# Side-chain swaps in a minibinder against a thioredoxin-related protein

The target is a thioredoxin-related protein from Alphaproteobacteria.

Target sequence: MLRSFVLSAAMTVAFFSLAKAETVLLMAEERGCYWCARWTEEIGPIYPKTAVGKTAPLIRYNRRDETPDVLLTNSVRFTPTFILAHDGQEVGRIEGYPGEDFFWALLKSLFTDANIAIDETGKTNDS

Starting minibinder sequence: MLLKLTLDIVKYEDTTVYPFKAESGDYTFYLYISPNKDSDYVDVILAAKDEKGKPKDMEVAEVENNDDFIEEAIELFEKFIEKVKNQ

Predicted structure:
């Protein structure tokens, strides 16, 4: 009787976490910051639903607390300050928030200048 | 330069926001001066829109929180206006 030692090599698909290049948007804020409150009211509910917001999820932190694990090019001197970070490094920032149209225009410029593609696959087609 | 003060001064917790607006050439300029009583510095936002209402430029600055902070912020605003107009 020939008994097969077929060791099924269960193919352990080692999930290589090919860590996708991680892009995040930091928001440095503080208590009593009027423009932080304006951003939160005007943009906050919308941001995670946008293509840019899905590409760079928001991480909020208080300026006086520990900075997230991102290498900043300069200290934060103003609130709000928005820092576009790619693979743990700052690639651009927006200091201040004087309104929605400035925020969106400057944020898109940061993506363009950093050569970070915006994922638009969730876009709805109205035809 | 003739500045028009917007009348909607905003108070938010310990911060007061003084908004100013100026038109110069084909541009509209905005100055927001935001003293906080617990800070040695006053935040200043400088912004410009073109003739179509599109964002043109924005800067932030600080001035010392002393009796002259509005005058100092207005000086920064005048320099910003000249910079944008000479682009």
């Amino acid at each position: 009787m020939l008994r097969s030692f077929v060791l099924s090599a269960a193919m352990t698909v080692a999930f290589f976490s090919l860590a996708k290049a991680e892009t995040v948007l930091l928001m440095a804020e503080e208590r009593g910051c009027y423009w932080c409150a304006r951003w939160t009211e005007e943009i906050g509910p919308i941001y995670p639903k946008t293509a840019v917001g899905k590409t760079a999820p928001l991480i909020r932190y208080n300026r006086r607390d520990e900075t997230p694990d991102v290498l900043l090019t300069n200290s934060v001197r103003f609130t709000p300050t928005f820092i576009l970070a790619h693979d743990g490094q700052e690639v651009g920032r927006i200091e201040g928030y004087p309104g929605e149209d400035f925020f969106w225009a400057l944020l898109k410029s940061l993506f363009t200048d950093a050569n970070i593609a915006i994922d638009e696959t969730g876009k709805t087609n109205d035809s | 330069m003739l500045l028009k003060l917007t009348l909607d001064i905003v108070k938010y917790e310990d911060t007061t926001v003084y908004p100013f607006k100026a038109e110069s050439g084909d541009y509209t300029f905005y100055l927001y001066i935001s003293p906080n009583k617990d800070s040695d510095y006053v935040d200043v936002i400088l912004a410009a829109k073109d003739e179509k209402g599109k964002p043109k430029d924005m800067e932030v600055a600080e001035v010392e929180n002393n009796d002259d902070f509005i005058e100092e912020a207005i000086e920064l605003f005048e320099k910003f206006i000249e910079k944008v107009k000479n682009q």

Every structure and every effect on binding described here is computed rather than measured.

## Trial 1: Glu62Arg

Glu62Arg has a neutral predicted effect, so the starting design remains the parent, the best design so far and the basis for the next swap. On the binder's fifth strand, Glu62 rests against target Phe78, whereas arginine donates a hydrogen bond to the backbone of target Arg77. The two interactions appear to be of similar worth.

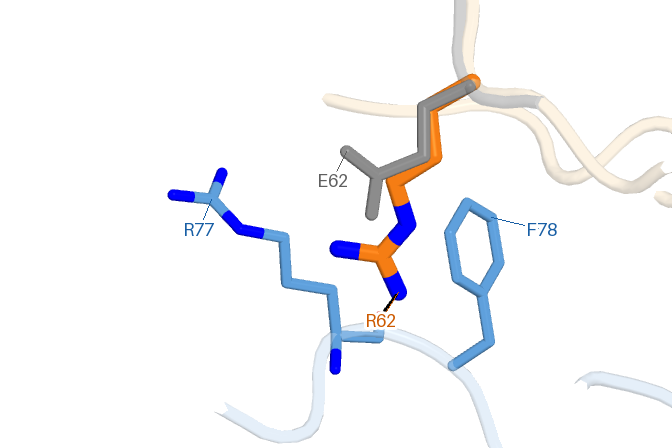
Glu62Arg, with the old side chain in gray, the new one in orange, and target Arg77 and Phe78 in blue. Throughout, dashed lines are the polar contacts of just the one model drawn; the discussion ignores those that don't recur across predictions.

## Trial 2: Ile45Met

With Ile45Met, the design is far more likely to bind, by the model. Isoleucine on the fourth strand touches target Trp35 and Pro98; methionine keeps both and also reaches Gly96 and Tyr97. Its longer, unbranched side chain probably follows this target loop more closely.

Elsewhere, binder Asp43 meets target Phe78 and binder Glu62 forms a salt bridge with target Arg77, while binder Tyr32 leaves target Pro98. The Met45 design becomes the parent.

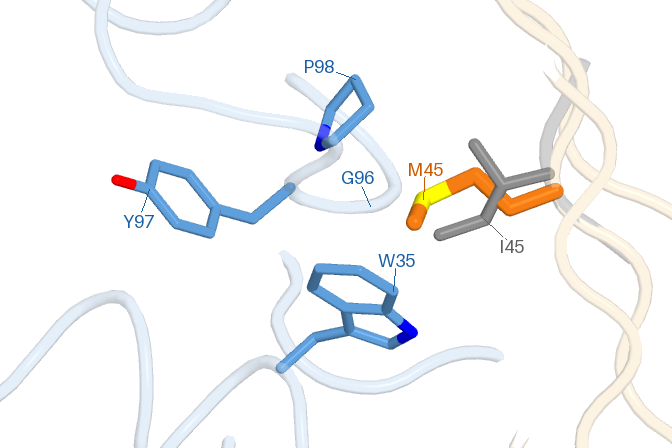
Ile45Met with target Trp35, Gly96, Tyr97 and Pro98.

## Trial 3: Tyr12Lys + Lys49Trp

Tyr12Lys + Lys49Trp underperforms the parent by a wide margin in silico and is discarded. Tyr12, on the first strand, covers target Gly32, Cys33, Tyr34 and Ala37. Lysine pairs with target Glu41 but uncovers Gly32 and Cys33, and binder Glu13 loses its hydrogen bond to the Gly32 backbone.

On the fourth strand, Trp49 still touches target Phe102 but replaces the salt bridge to target Asp101 with a hydrogen bond and packing. Either the lost ring at 12 or the lost charge at 49 could be responsible.

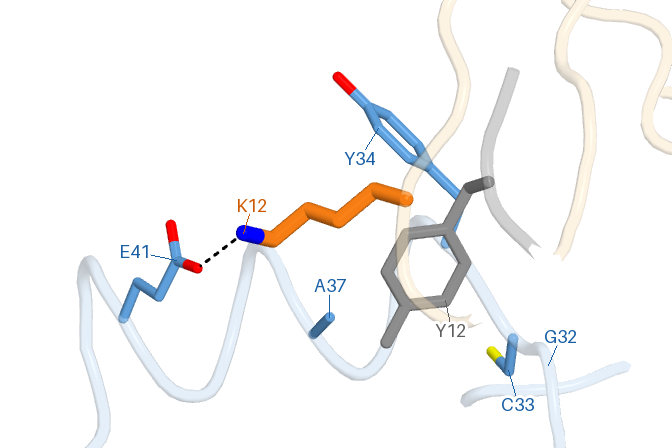
Tyr12Lys with target Gly32, Cys33, Tyr34, Ala37 and Glu41.

## Trial 4: Asp43Glu

Asp43Glu performs about as well as the parent in silico and is not kept. Aspartate on the fourth strand lies against target Phe78, while the longer glutamate only grazes Phe78 and Thr79. A carboxylate is a modest partner for an aromatic ring, so loosening this contact may cost little.

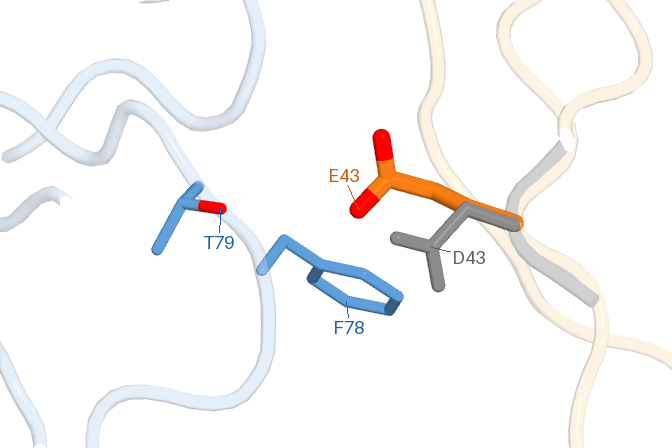
Asp43Glu beside target Phe78 and Thr79.

## Trial 5: Asp43Asn + Pro55Leu

The predicted effect of Asp43Asn + Pro55Leu is strongly negative, and the parent stands. Before the swaps, binder Asp43 touches target Phe78, and Pro55, in a binder loop, sits against target Asp101 and Phe102. The variant cannot be placed reliably on the target, so no new contacts explain the result. Removing proline might loosen the loop, but the swaps cannot be separated.

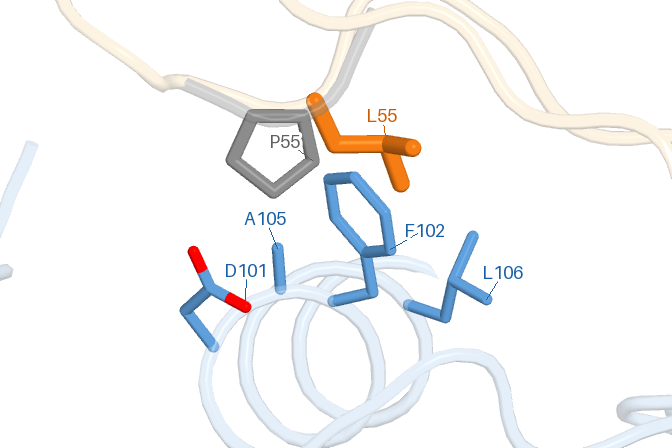
Pro55Leu with target Asp101, Phe102, Ala105 and Leu106.

## Trial 6: Pro55His

Pro55His makes the design less likely to bind, by the model, and is dropped. Histidine keeps proline's contacts with target Asp101 and Phe102, adds Ala105, and hydrogen-bonds to Asp101 through its own backbone. However, binder Lys49 loses its salt bridge to Asp101. That charge pair, or proline's rigidity, seems worth more than the added contacts.

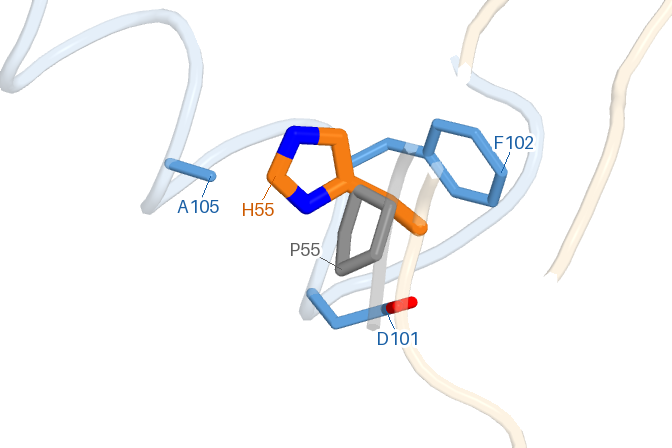
Pro55His with target Asp101, Phe102 and Ala105.

## Trial 7: Glu62Asp

Glu62Asp leaves predicted binding essentially unchanged, and glutamate stays. In the parent, Glu62 pairs with target Arg77 and touches target Phe78. Aspartate, one methylene shorter, makes no lasting contact with the target. This salt bridge therefore appears dispensable, perhaps because water competes well for both charges.

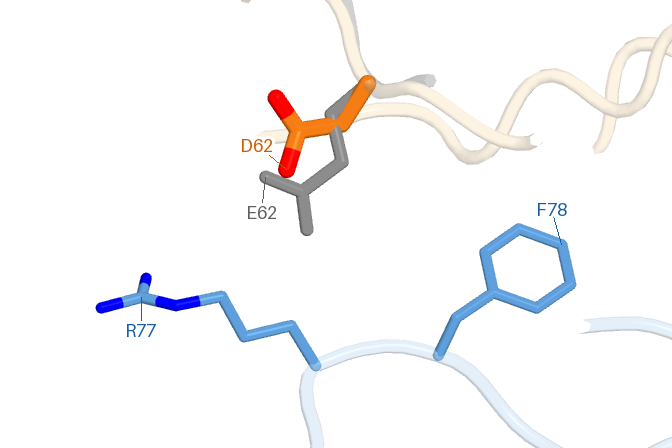
Glu62Asp near target Arg77 and Phe78.

## Trial 8: Pro19Met + Met58Tyr

Pro19Met + Met58Tyr outperforms the parent in silico. On the second strand, Pro19 has no stable target contact, whereas methionine reaches target Trp35. On the fifth strand, Tyr58 keeps methionine's packing against target Pro98, Phe102 and Leu106, gives up Gly96, and hydrogen-bonds to the backbone of target Glu95.

Binder Ser34 also gains a hydrogen bond to target Trp35, and binder Tyr32 returns to target Pro98 as binder Ala47 leaves it. Fuller enclosure of the tryptophan and the tyrosine's polar contact are both plausible contributors. The swaps enter the parent together.

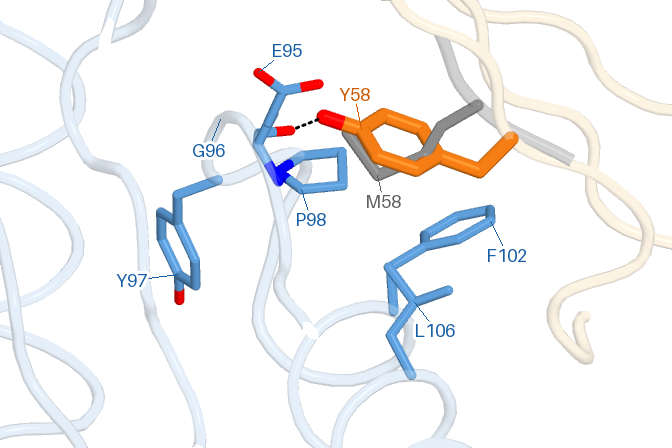
Met58Tyr with target Glu95, Gly96, Tyr97, Pro98, Phe102 and Leu106.

## Trial 9: Tyr58Met + Glu62Leu

With Tyr58Met + Glu62Leu, the design is about as likely to bind as the parent, by the model, and neither swap is kept. Met58 loses the hydrogen bond to target Glu95 but covers Gly96, Pro98, Phe102 and Leu106. Leu62 gives up the salt bridge and only brushes target Arg77 and Phe78, while binder Met45 gains contact with Phe78.

Tyrosine's hydrogen bond thus seems inessential. This hints that binder Met19 contributed in trial 8, although the swap at 62 clouds the comparison.

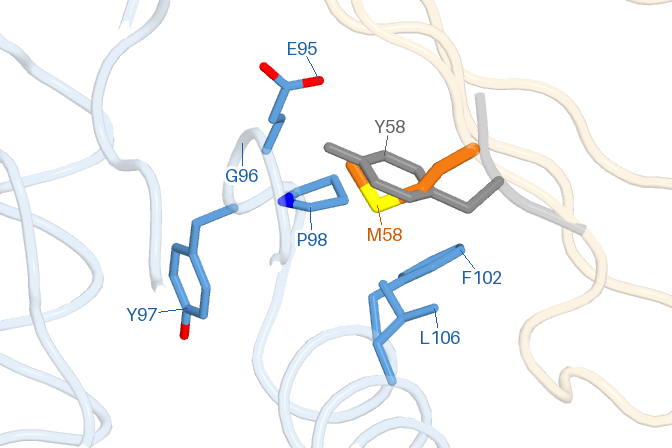
Tyr58Met with target Glu95, Gly96, Tyr97, Pro98, Phe102 and Leu106.

## Trial 10: Asp43Lys

The predicted effect of Asp43Lys is neutral, so aspartate remains. Lysine preserves the contact with target Phe78 and adds a hydrogen bond to the backbone of target Arg77, while binder Met45 slips off target Pro98. The gain and loss may cancel, or charge at this position may matter little.

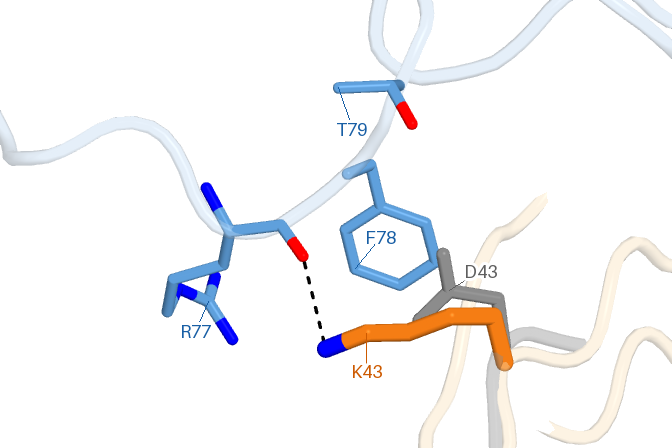
Asp43Lys beside target Arg77, Phe78 and Thr79.

## Trial 11: Asp43Gly + Glu62Leu

Asp43Gly + Glu62Leu roughly matches the parent in silico and is set aside. Glycine retains only a trace of aspartate's contact with target Phe78. Leu62 packs against target Arg77 and Phe78 but cannot form glutamate's salt bridge. Removing both acids without a clear penalty suggests that neither anchors the complex.

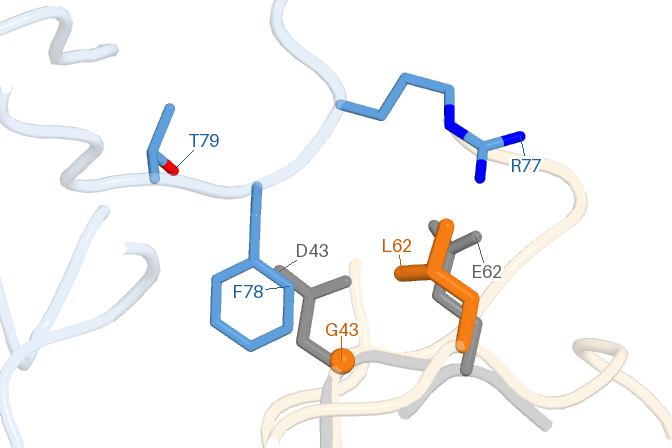
Asp43Gly + Glu62Leu with target Arg77, Phe78 and Thr79.

## Trial 12: Lys49Arg + Tyr58Val

Lys49Arg + Tyr58Val has a negative predicted effect and is rejected. Arginine preserves lysine's salt bridge to target Asp101 and its contact with Phe102. Valine still touches target Pro98 and Phe102 but reaches neither Leu106 nor the Glu95 backbone. Binder Val17 and Ser34 also lose target Trp35, and binder Asp43 comes near the like charge of target Glu30. The short, branched valine is the likelier cause, though it is not tested alone.

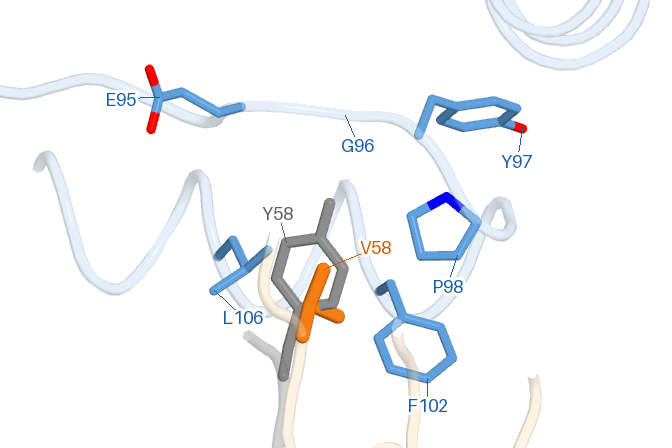
Tyr58Val with target Glu95, Gly96, Tyr97, Pro98, Phe102 and Leu106.

## Trial 13: Glu62Ser

Glu62Ser makes binding neither more nor less likely, by the model, and the parent is unchanged. The small serine loses glutamate's hold on target Arg77 and Phe78, while binder Met45 picks up Phe78. Position 62 again appears to need no direct contact with the target.

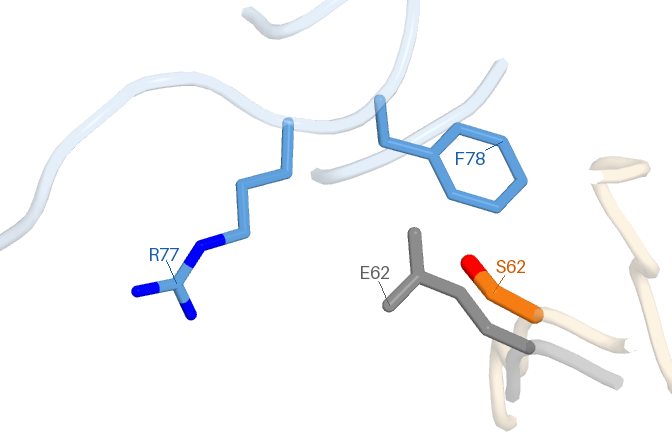
Glu62Ser near target Arg77 and Phe78.

## Trial 14: Asp43Phe + Glu62Tyr

In silico, Asp43Phe + Glu62Tyr is level with the parent and is not adopted. Phe43 extends the contact from target Phe78 to Gly96. Tyr62 trades the salt bridge with target Arg77 for a hydrogen bond and lies against both Arg77 and Phe78. Even aromatic partners seem to gain little around this target loop, and the contacts alone do not say why.

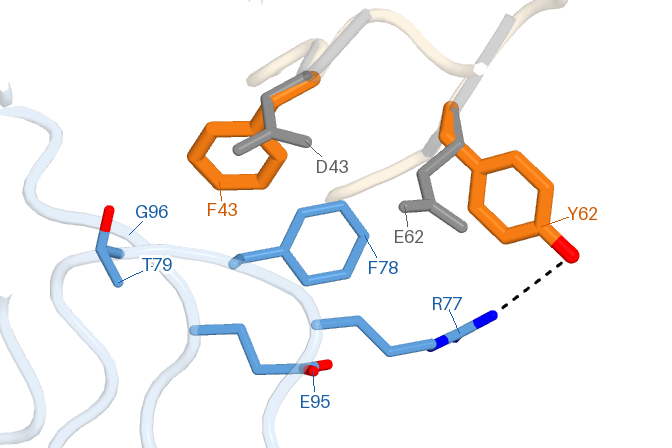
Asp43Phe + Glu62Tyr with target Arg77, Phe78, Thr79, Glu95 and Gly96.

## Trial 15: Asn36Phe + Lys49Asp

Asn36Phe + Lys49Asp underperforms in silico, so the parent is retained. In a binder loop, Asn36 hydrogen-bonds to target Glu30; phenylalanine instead lies across Glu30, Gly32 and Cys33. Binder Val17 and Met19 both lose target Trp35, although new contacts form with target Arg31 and Arg64.

Asp49 loses lysine's contacts with target Asp101 and Phe102, as expected when an acid replaces the positive half of a salt bridge. Either disruption could account for the decline.

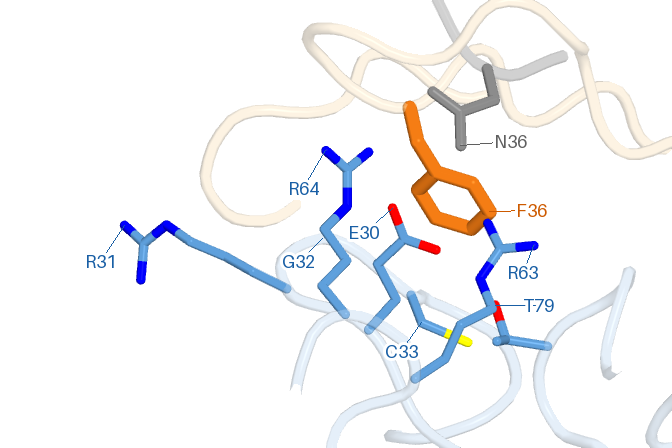
Asn36Phe with target Glu30, Arg31, Gly32, Cys33, Arg63, Arg64 and Thr79.

## Trial 16: Ala47Asn + Lys56Leu

Ala47Asn + Lys56Leu is less likely to bind than the parent, by the model, and is not carried forward. Ala47, on the fourth strand, sits against target Phe102, whereas asparagine only skims target Pro98. Binder position 56, on the fifth strand, hardly reaches Phe102 with either side chain.

Binder Lys49 also loses both target Asp101 and Phe102. A larger, polar residue at 47 may fit this nonpolar patch poorly and disturb its neighbor, though an effect of Leu56 cannot be excluded.

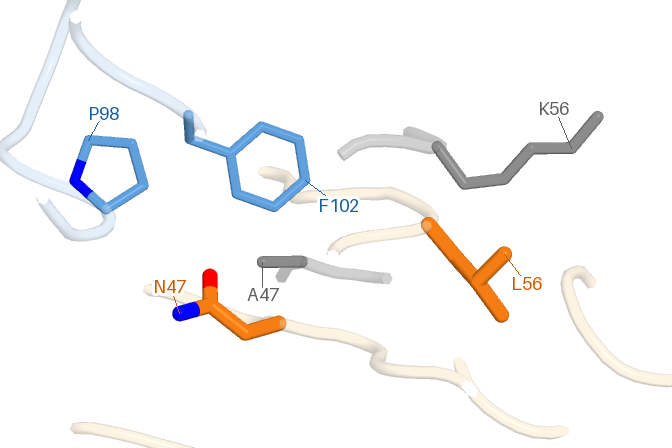
Ala47Asn + Lys56Leu with target Pro98 and Phe102.

## Trial 17: Val44Arg + Tyr58Thr

For Val44Arg + Tyr58Thr the predicted effect is negative, and both swaps are dropped. Position 44, on the fourth strand, has only glancing contact with target Phe78 before and after. Thr58 keeps target Phe102 but loses Pro98, Leu106 and the hydrogen bond to Glu95. A new salt bridge between binder Asp38 and target Arg31 apparently does not compensate. As with valine, a short side chain at 58 may cover too little, although a second swap is again present.

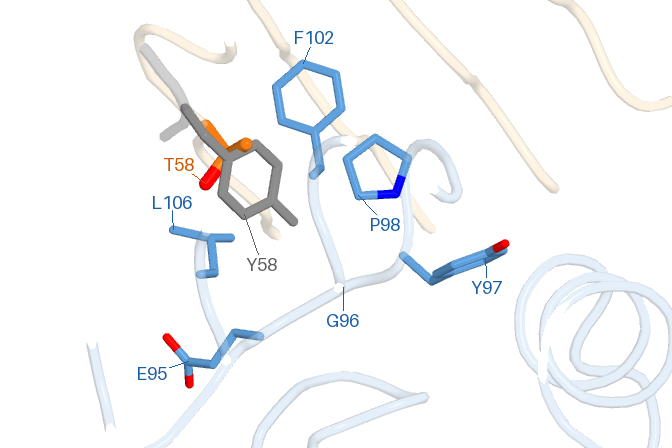
Tyr58Thr with target Glu95, Gly96, Tyr97, Pro98, Phe102 and Leu106.

## Trial 18: Glu51Asp + Asp57Leu

Glu51Asp + Asp57Leu makes no appreciable difference in silico and is not kept. Neither acid at binder loop position 51 holds a target contact, and position 57, on the fifth strand, scarcely meets target Phe102 in either form. Both probably lie too far toward the edge of the interface to matter.

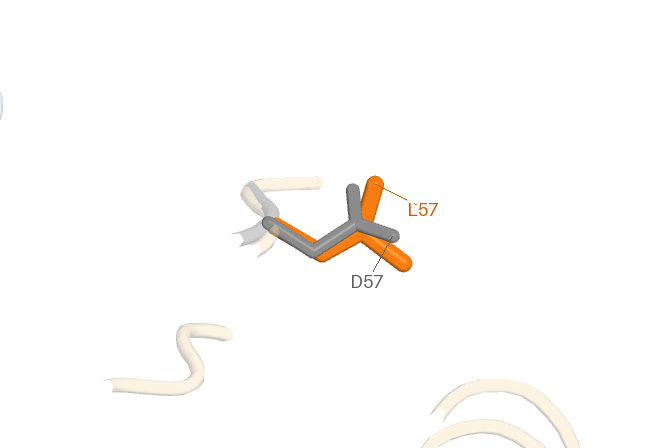
Asp57Leu, with no target residue close enough to be drawn.

## The final design: Pro19Met + Ile45Met + Met58Tyr

The best design is the parent established in trial 8. By the model, it is far more likely to bind than the starting design, and its interface is predicted with confidence.

Final sequence: MLLKLTLDIVKYEDTTVYMFKAESGDYTFYLYISPNKDSDYVDVMLAAKDEKGKPKDYEVAEVENNDDFIEEAIELFEKFIEKVKNQ

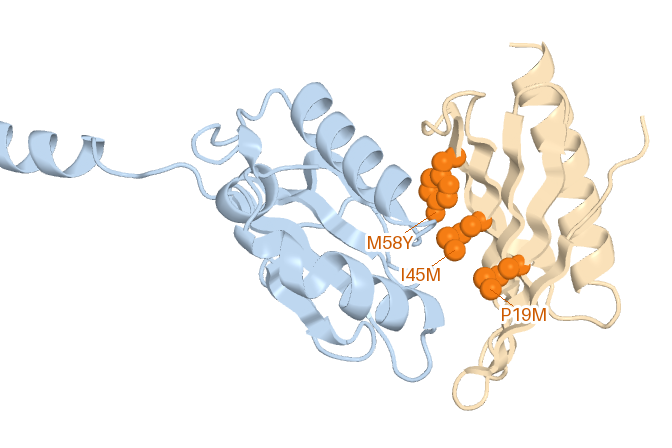
The final complex, with the target in pale blue, the binder in pale orange, and the side chains from Pro19Met + Ile45Met + Met58Tyr as orange spheres.

## What this target wants from a binder

The predictions favor long, largely nonpolar side chains over target Trp35, the Gly96 to Pro98 loop, and helical Phe102 and Leu106. Binder Met45 is the clearest case, being the only swap that helps on its own. Met19 and Tyr58 help as a pair. Position 58 appears to accept tyrosine or methionine, both of which reach target Leu106, while designs with valine or threonine there fare worse.

The predictions also favor a positive residue at binder position 49 facing target Asp101, a small nonpolar one at 47, proline at 55, and tyrosine at 12 over target Gly32 to Tyr34. Of these, only Pro55 is tested in isolation. Swaps that break the salt bridge to target Asp101 or pull several binder residues away from target Trp35 are best avoided.

Binder positions 43 and 62, beside target Arg77 and Phe78, tolerate a wide range of sizes and charges, but extra contacts there bring no predicted gain.